Q: The target is a DNA-binding transcriptional regulator of the ArsR family, from Actinomycetes.

Target sequence: MGHGVEGRTAPAASLDPVSAVKVAETLQALASPNRLLILTRLRQSPCTVTDLSAAVGMEQPAVSNQLRLLRTLGLVAGDRSGRNIVYRLYDGHVAQLLDEAVYHIEHLRLGARDVG

Starting nanobody binder, numbered sequentially: QVQLQESGGGLVQAGGSLRLSCAASGFTVSTSIMGWYRQAPGKEREFVAWITSSGNTDYADSVKGRFTISRDNAKNTVYLQMNSLKPEDTAVYYCARLLLGPPGIEYYWGQGTQVTVSS

In silico complex, binder last:
């Protein structure tokens, strides 16, 4: 309930056409069920490719390829821990973005049930 | 109608440098995710570098610090500056446009340009 328009301050700067392309690229990265599953698992806690592969049911090479993309786009970060890389969401803004998307869909589901 | 034309490959001595170019048509480089991949004989095509529309870059570990991806938006062209070349960098280098879709990443490839590094 605290995620309505009234609950957030709008960004200070207006969105120009160049920035709109960059924002659109970020949102396009979220437009994949597999990428969303990876990101929402990382929302819970940092983990390795092996842990992600098991959690989301994808082969390790496929998960690694998606993580490289997400890292390049600034949605995840990876830190070396021994021979492994431990991945996490880039920051709290990415976490909030994911939360708002999930919350909005749940809000629509509850509304459709009331109508229907 | 999407076309990618690589150029700048050739034979170079170990320790030398080359700059690859990828001229794009049918789409705008500055609003796309662009990349370089390479394929050595008998091996799978492997990631080298990416540049996003926002200008963020990433590199394969084997080339970090030696290779730099960049672009010239006015020329609709992507570059790969390759310094401190090693014989293991010998491969056909491909420019790619990456499209993000629901199933994953789709690639549009150029024809490739041969880079040969002699010891």
């Amino acid at each position: 309930m605290g995620h309505g328009v009234e609950g957030r301050t709008a960004p200070a700067a207006s969105l120009d056409p160049v920035s709109a392309v960059k924002v659109a690229e970020t949102l396009q990265a979220l437009a994949s069920p597999n990428r969303l599953l990876i990101l929402t698992r990382l929302r819970q806690s940092p983990c390795t490719v092996t842990d992600l592969s098991a959690a989301v049911g994808m082969e390790q090479p496929a998960v690694s390829n998606q993580l490289r993309l997400l890292r390049t786009l600034g949605l995840v970060a990876g830190d070396r821990s021994g021979r492994n890389i431990v991945y996490r969401l880039y920051d709290g803004h990415v976490a909030q973005l994911l939360d708002e998307a999930v919350y909005h869909i749940e809000h629509l589901r509850l509304g459709a049930r009331d109508v229907g | 109608q999407v076309q990618l034309q690589e150029s700048g490959g050739g034979l170079v001595q170990a320790g030398g440098s080359l700059r690859l170019s990828c001229a794009a048509s049918g789409f705008t480089v500055s609003t796309s995710i662009m990349g370089w991949y390479r394929q050595a004989p008998g091996k799978e095509r492997e990631f080298v570098a990416w540049i996003t529309s926002s200008g963020n870059t990433d590199y394969a570990d084997s080339v970090k610090g030696r290779f730099t991806i960049s672009r010239d938006n006015a020329k609709n062209t992507v570059y790969l500056q390759m310094n401190s070349l090693k014989p293991e960098d010998t491969a056909v280098y491909y420019c790619a446009r990456l499209l993000l879709g629901p199933p994953g990443i789709e690639y549009y490839w150029g024809q490739g340009t041969q880079v040969t590094v002699s010891s």

A: All structures and binding effects here are computed predictions, not measurements.

Q: Judge the W50R/D58N mutant: does predicted binding drop?

A: Yes, sharply. In the starting design, our baseline, binder Trp50 lies against target Arg68, Leu69 and Thr72, while binder Asp58 forms salt bridges with target Arg68 and Arg71. The mutant cannot be placed reliably. Adding a positive charge and removing a negative one beside two arginines probably turns attraction into repulsion.

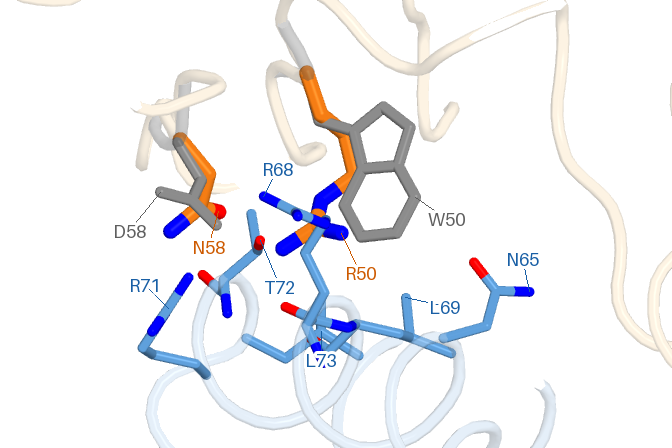
W50R/D58N on the baseline pose, with old side chains gray, new ones orange and target residues, including Arg68 and Arg71, blue. In every panel, a dashed line is a polar contact in that particular model; the description keeps to bonds found in a majority of the models.

Q: Any binding benefit from I33H/Y59D/L100H/P102N?

A: None, it's a predicted liability, with no dependable binding geometry. Binder Leu100 normally nestles against target Gln28, Ala29 and Leu69. Polar histidine may suit that spot poorly, though the other substitutions could also contribute.

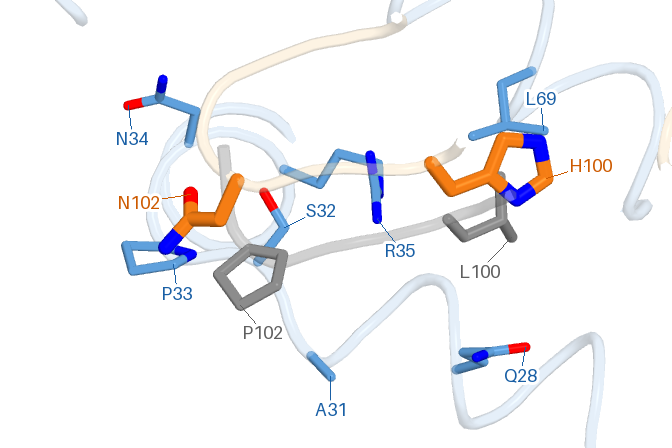
L100H and P102N beside target Gln28, Ser32 and Leu69.

Q: Tell me what T52Y/S54Q does to affinity.

A: It lowers predicted affinity greatly. In the baseline, binder Thr52 rests on target Thr72 and Leu73, and binder Ser54 on target Lys22. Larger side chains may crowd this stretch of CDR2, but their placement is uncertain.

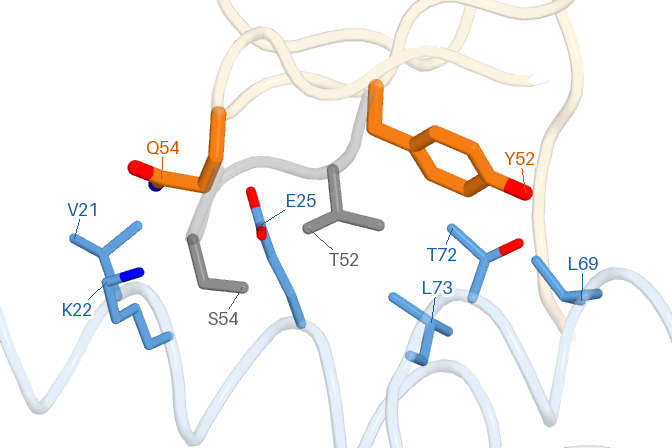
T52Y/S54Q near target Lys22, Thr72 and Leu73.

Q: Does binding drop with I33R/W50Y/T52K/N56L?

A: Yes, a steep drop is predicted, and no clear pose emerges. Binder Ile33 contacts target Glu25, so arginine might seem a natural partner. Any attraction may be outweighed by shrinking binder Trp50 or putting lysine against target Leu73.

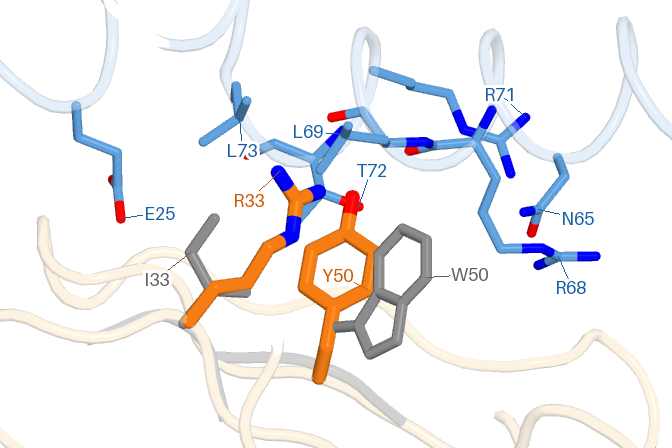
I33R and W50Y on the baseline pose, near target Glu25, Arg68 and Leu69.

Q: Is there any benefit from S54Y/G101E?

A: No, modelled binding is weaker and the new contacts are unresolved. Binder Gly101 hydrogen-bonds through its backbone to target Arg35. Glutamate offers a complementary charge, but the loop may need glycine's flexibility, or tyrosine may fit badly beside target Lys22.

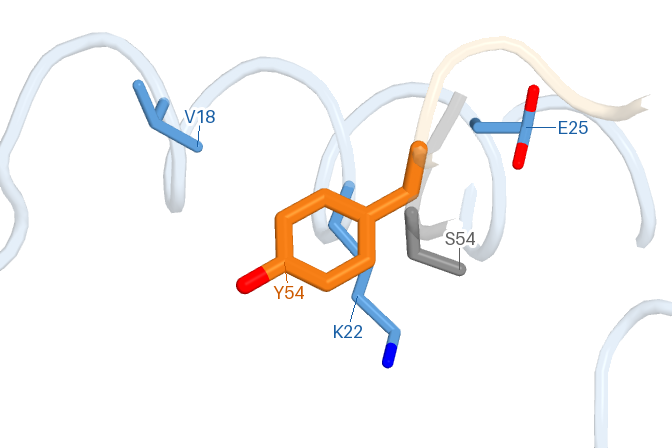
S54Y near target Val18, Lys22 and Glu25.

Q: What does S54K/G101P do to affinity?

A: It lowers predicted affinity, leaving no trustworthy pose. Lysine would bring a like charge toward target Lys22, and proline would constrain the binder backbone that bonds to target Arg35. Either could explain the loss.

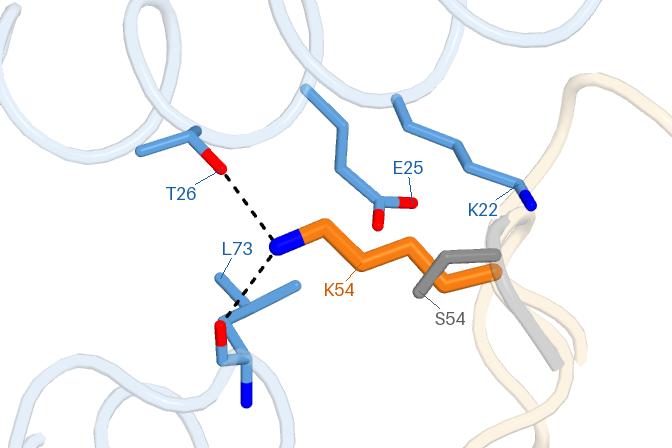
S54K near target Lys22 and Glu25.

Q: Judge G101Y/I105Y: does binding fall?

A: Yes, it's predicted to fall. In the baseline, binder Gly101 meets target Arg35 and binder Ile105 leans on target Leu69. Two aromatic rings may be too bulky for this part of CDR3, although the mutant's structure is too uncertain to tell.

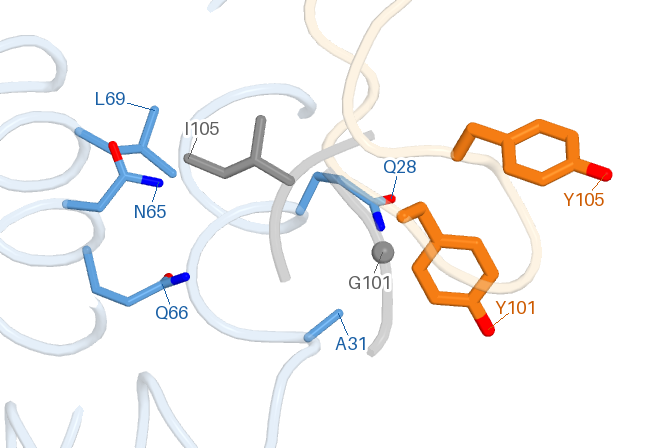
G101Y/I105Y on the baseline pose, near target Gln28, Gln66 and Leu69.

Q: Any binding benefit from N56K/P103E?

A: No benefit and no harm are predicted. Binder position 56 only grazes target Thr72, before and after, and position 103 gives up a faint contact with target Asn34. Both seem peripheral enough to tolerate a charge. The starting design remains the baseline.

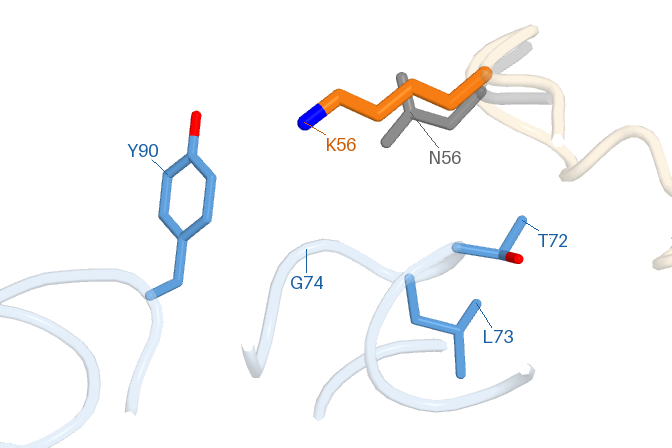
N56K beside target Thr72, Leu73 and Gly74.

Q: Tell me how T52G/D58Y affects affinity.

A: Computed affinity falls a long way, with no settled pose. Tyrosine cannot replace binder Asp58's salt bridges to target Arg68 and Arg71, and glycine removes the side chain touching target Thr72 and Leu73. Both losses plausibly matter.

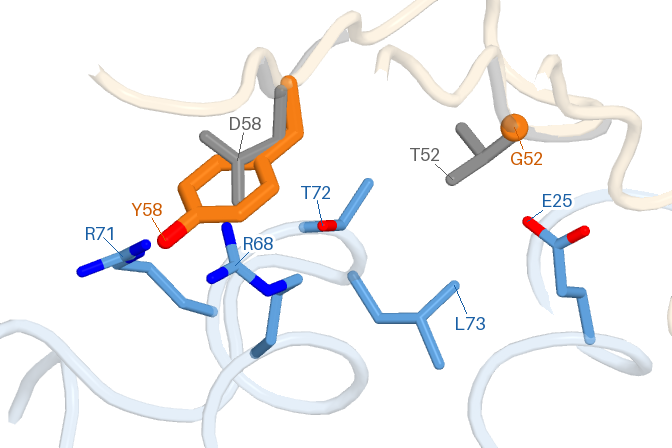
T52G/D58Y on the baseline pose, near target Arg68, Arg71 and Leu73.

Q: Does binding drop with I33R/W50E?

A: Yes, heavily in the prediction. The charges look complementary to target Glu25 and Arg68, yet no reliable complex forms. Glutamate probably cannot replace the broad packing surface of binder Trp50, and arginine may not fit at position 33.

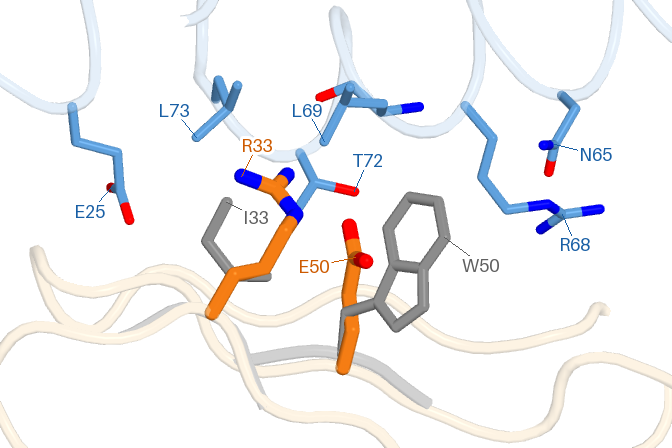
I33R/W50E on the baseline pose, near target Glu25, Arg68 and Thr72.

Q: Any gain from I33K/Y59F/P103L/G104K?

A: None, it's a large predicted liability, and the geometry is unclear. Binder Gly104 sits at the edge of target Arg35, where lysine could be repelled. A positive charge at binder position 33, near target Glu25, again fails to rescue a combination.

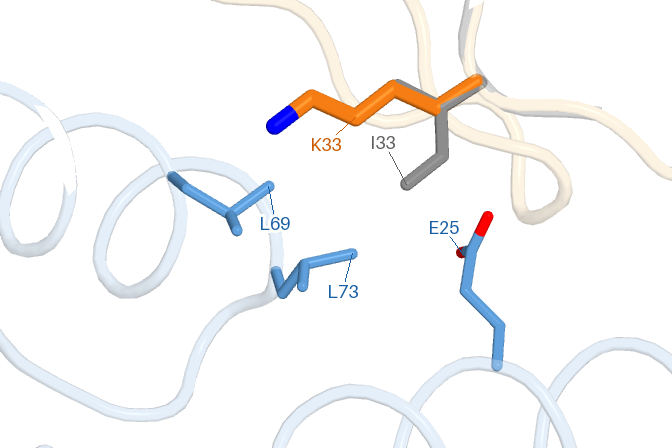
I33K on the baseline pose, near target Glu25, Leu69 and Leu73.

Q: What does S53A/I105L do to affinity?

A: It leaves predicted affinity about unchanged, so the baseline stays. Binder position 53 loses its side-chain hydrogen bond to target Glu25 but keeps the backbone one. Binder Ser54 gains bonds to that glutamate, perhaps offsetting this and the looser packing at binder positions 33 and 105.

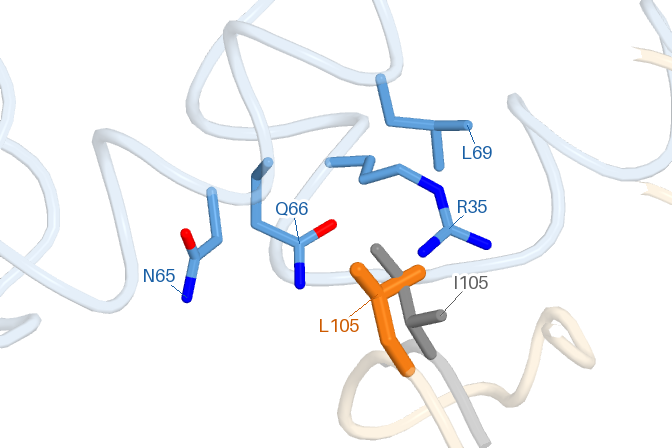
I105L among target Arg35, Asn65, Gln66 and Leu69.

Q: Judge T52S/L100D/G101A/P103M: does binding drop?

A: Yes, predicted binding plunges, with no credible pose. Replacing binder Leu100 with aspartate would press a charge against nonpolar target Ala29 and Leu69. That is a likely cost, though it can't be separated from the other substitutions.

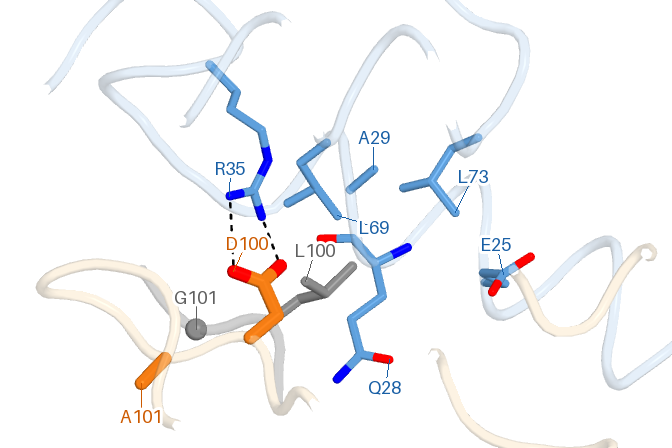
L100D and G101A near target Ala29, Arg35 and Leu69.

Q: Any binding benefit from S53I/L100M?

A: Yes, a large predicted benefit, and this becomes the baseline. Binder Met100 loses leucine's backbone bond to target Gln28, but still packs against target Gln28, Ala29 and Leu69 and also reaches Arg35. Binder Ile53 keeps the backbone bond to target Glu25 and trades serine's side-chain bond for packing.

Nearby, binder Ser54 gains hydrogen bonds to target Glu25 and binder Trp50 gains one to target Thr72, while binder Thr31 and Ile33 lose their packing. Flexible methionine may follow the surface better, but neither substitution can take sole credit.

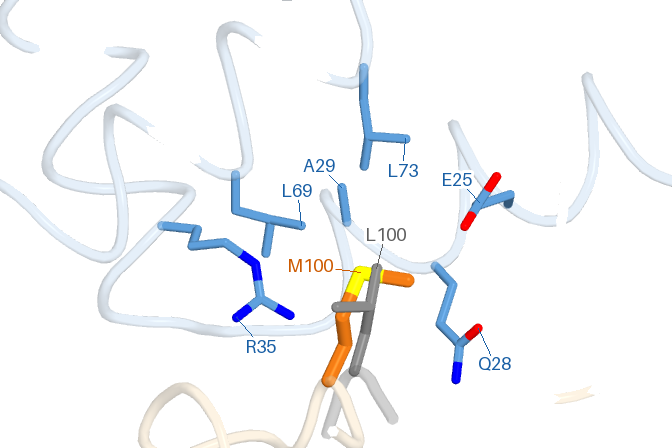
L100M among target Gln28, Ala29, Arg35 and Leu69.

Q: Tell me what T57V/M100F/I105T/Y107P does to affinity.

A: It lowers expected affinity severely, and the pose becomes uncertain. A rigid ring may not fit where binder Met100 does. Threonine would offer less nonpolar surface than binder Ile105, which now covers target Asn65, Gln66 and Leu69, and proline could distort CDR3.

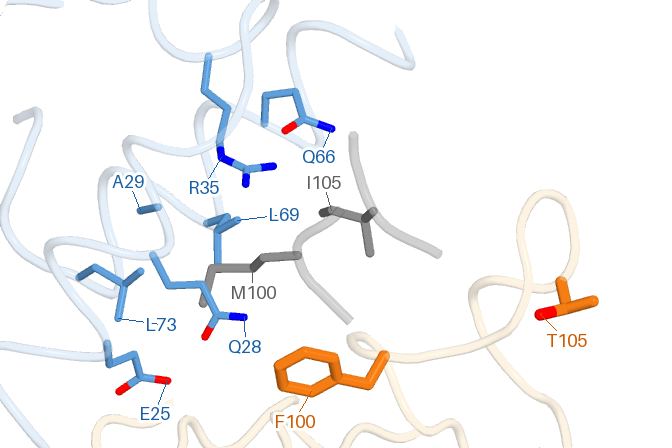
M100F and I105T on the baseline pose, near target Gln28, Gln66 and Leu69.

Q: Does binding drop with N56A/T57L?

A: No, predicted binding climbs, and both substitutions join the baseline. Binder Ala56 gives up asparagine's hydrogen bond to the backbone of target Thr72, which binder position 57 still only brushes. Binder Tyr107 regains a bond to target Asn65, while binder Thr52 stops packing against target Thr72. These contacts don't readily explain the gain.

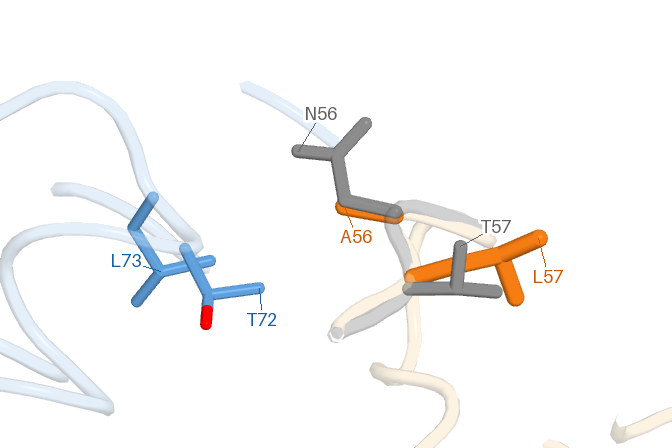
N56A/T57L beside target Thr72 and Leu73.

Q: Is there any benefit from M100H/Y107L?

A: None, it's a major predicted liability. Binder His100 hydrogen-bonds to target Arg35 but loses methionine's packing there and on target Ala29. The bonds from binder Tyr107 to target Asn65 and from binder Pro102 to target Ser32 also disappear. New polar contacts, including one from binder Asp58 to target Thr72, apparently cannot compensate.

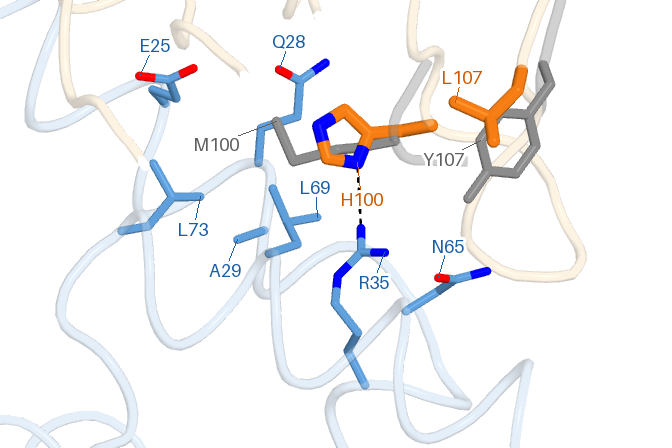
M100H/Y107L near target Ala29, Arg35 and Asn65.

Q: What does T31S/L57I/P102Y/P103S do to affinity?

A: It raises predicted affinity, and all four carry forward. Binder Tyr102 keeps the backbone bond to target Ser32 and adds packing against target Pro33, while binder Ser103 keeps the baseline's backbone bond to target Asn34. Binder positions 31 and 57 still make little or no contact.

Elsewhere, binder Asp61 gains a salt bridge with target Arg80, while target Arg35 loses packing from binder Met100 and a backbone bond from binder Gly104. Aromatic rings often pack well against proline, so the tyrosine plausibly helps, though its effect isn't isolated.

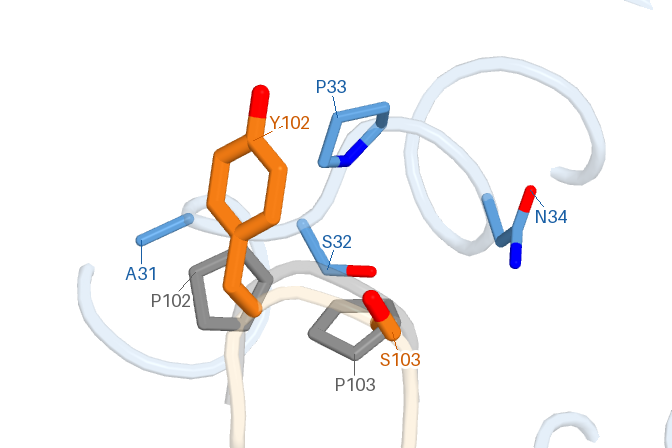
P102Y and P103S beside target Ser32, Pro33 and Asn34.

Q: Judge S32N/I105L: does binding drop?

A: No, it holds about steady in the prediction, and the baseline stays. Binder position 32 makes no lasting contact either way. Binder Leu105 still rests on target Asn65 but loses isoleucine's packing on target Gln66 and Leu69, suggesting some latitude in shape here.

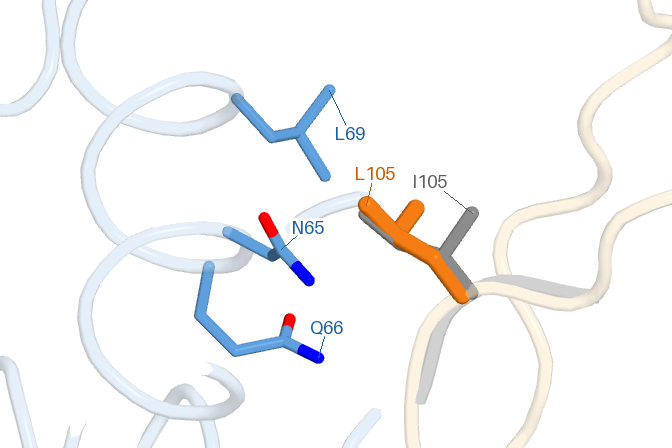
I105L beside target Asn65, Gln66 and Leu69.

Q: Which design is best overall?

A: The one carrying T31S/S53I/N56A/T57I/L100M/P102Y/P103S. It is predicted to bind far better than the start, with a confidently modelled interface.

Final sequence: QVQLQESGGGLVQAGGSLRLSCAASGFTVSSSIMGWYRQAPGKEREFVAWITISGAIDYADSVKGRFTISRDNAKNTVYLQMNSLKPEDTAVYYCARLLMGYSGIEYYWGQGTQVTVSS

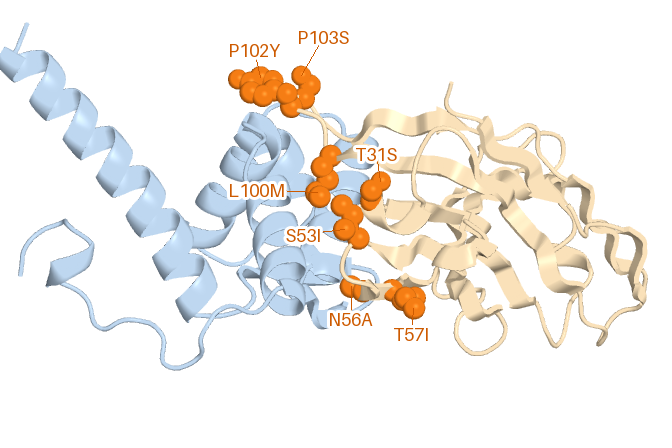
The final complex, with the target pale blue, the binder pale orange and side chains that differ from the start as orange spheres.

Q: What does this target want from a binder?

A: The predictions favor a broad aromatic and an acid against the target helix bearing Arg68, Leu69, Arg71 and Thr72, supplied by binder Trp50 and Asp58. From the framework, binder Phe47 adds packing on target Arg68, and binder Asp61 pairs with target Arg80. Target Glu25 is held by hydrogen bonds from the binder's small Thr52 and Ser54 and the backbone of Ile53.

In CDR3, they favor flexible, nonpolar binder Met100 against target Gln28, Ala29 and Leu69, and isoleucine or leucine at binder position 105. Binder Tyr102 covers target Pro33, with the loop's backbone bonding to target Ser32 and Asn34.

They argue against replacing binder Trp50, Asp58 or Gly101, and against positive charge at binder position 33, bulk at 52 or 54, and charged or aromatic residues at 100. Every mutant combines substitutions, so these single-position preferences remain inferences.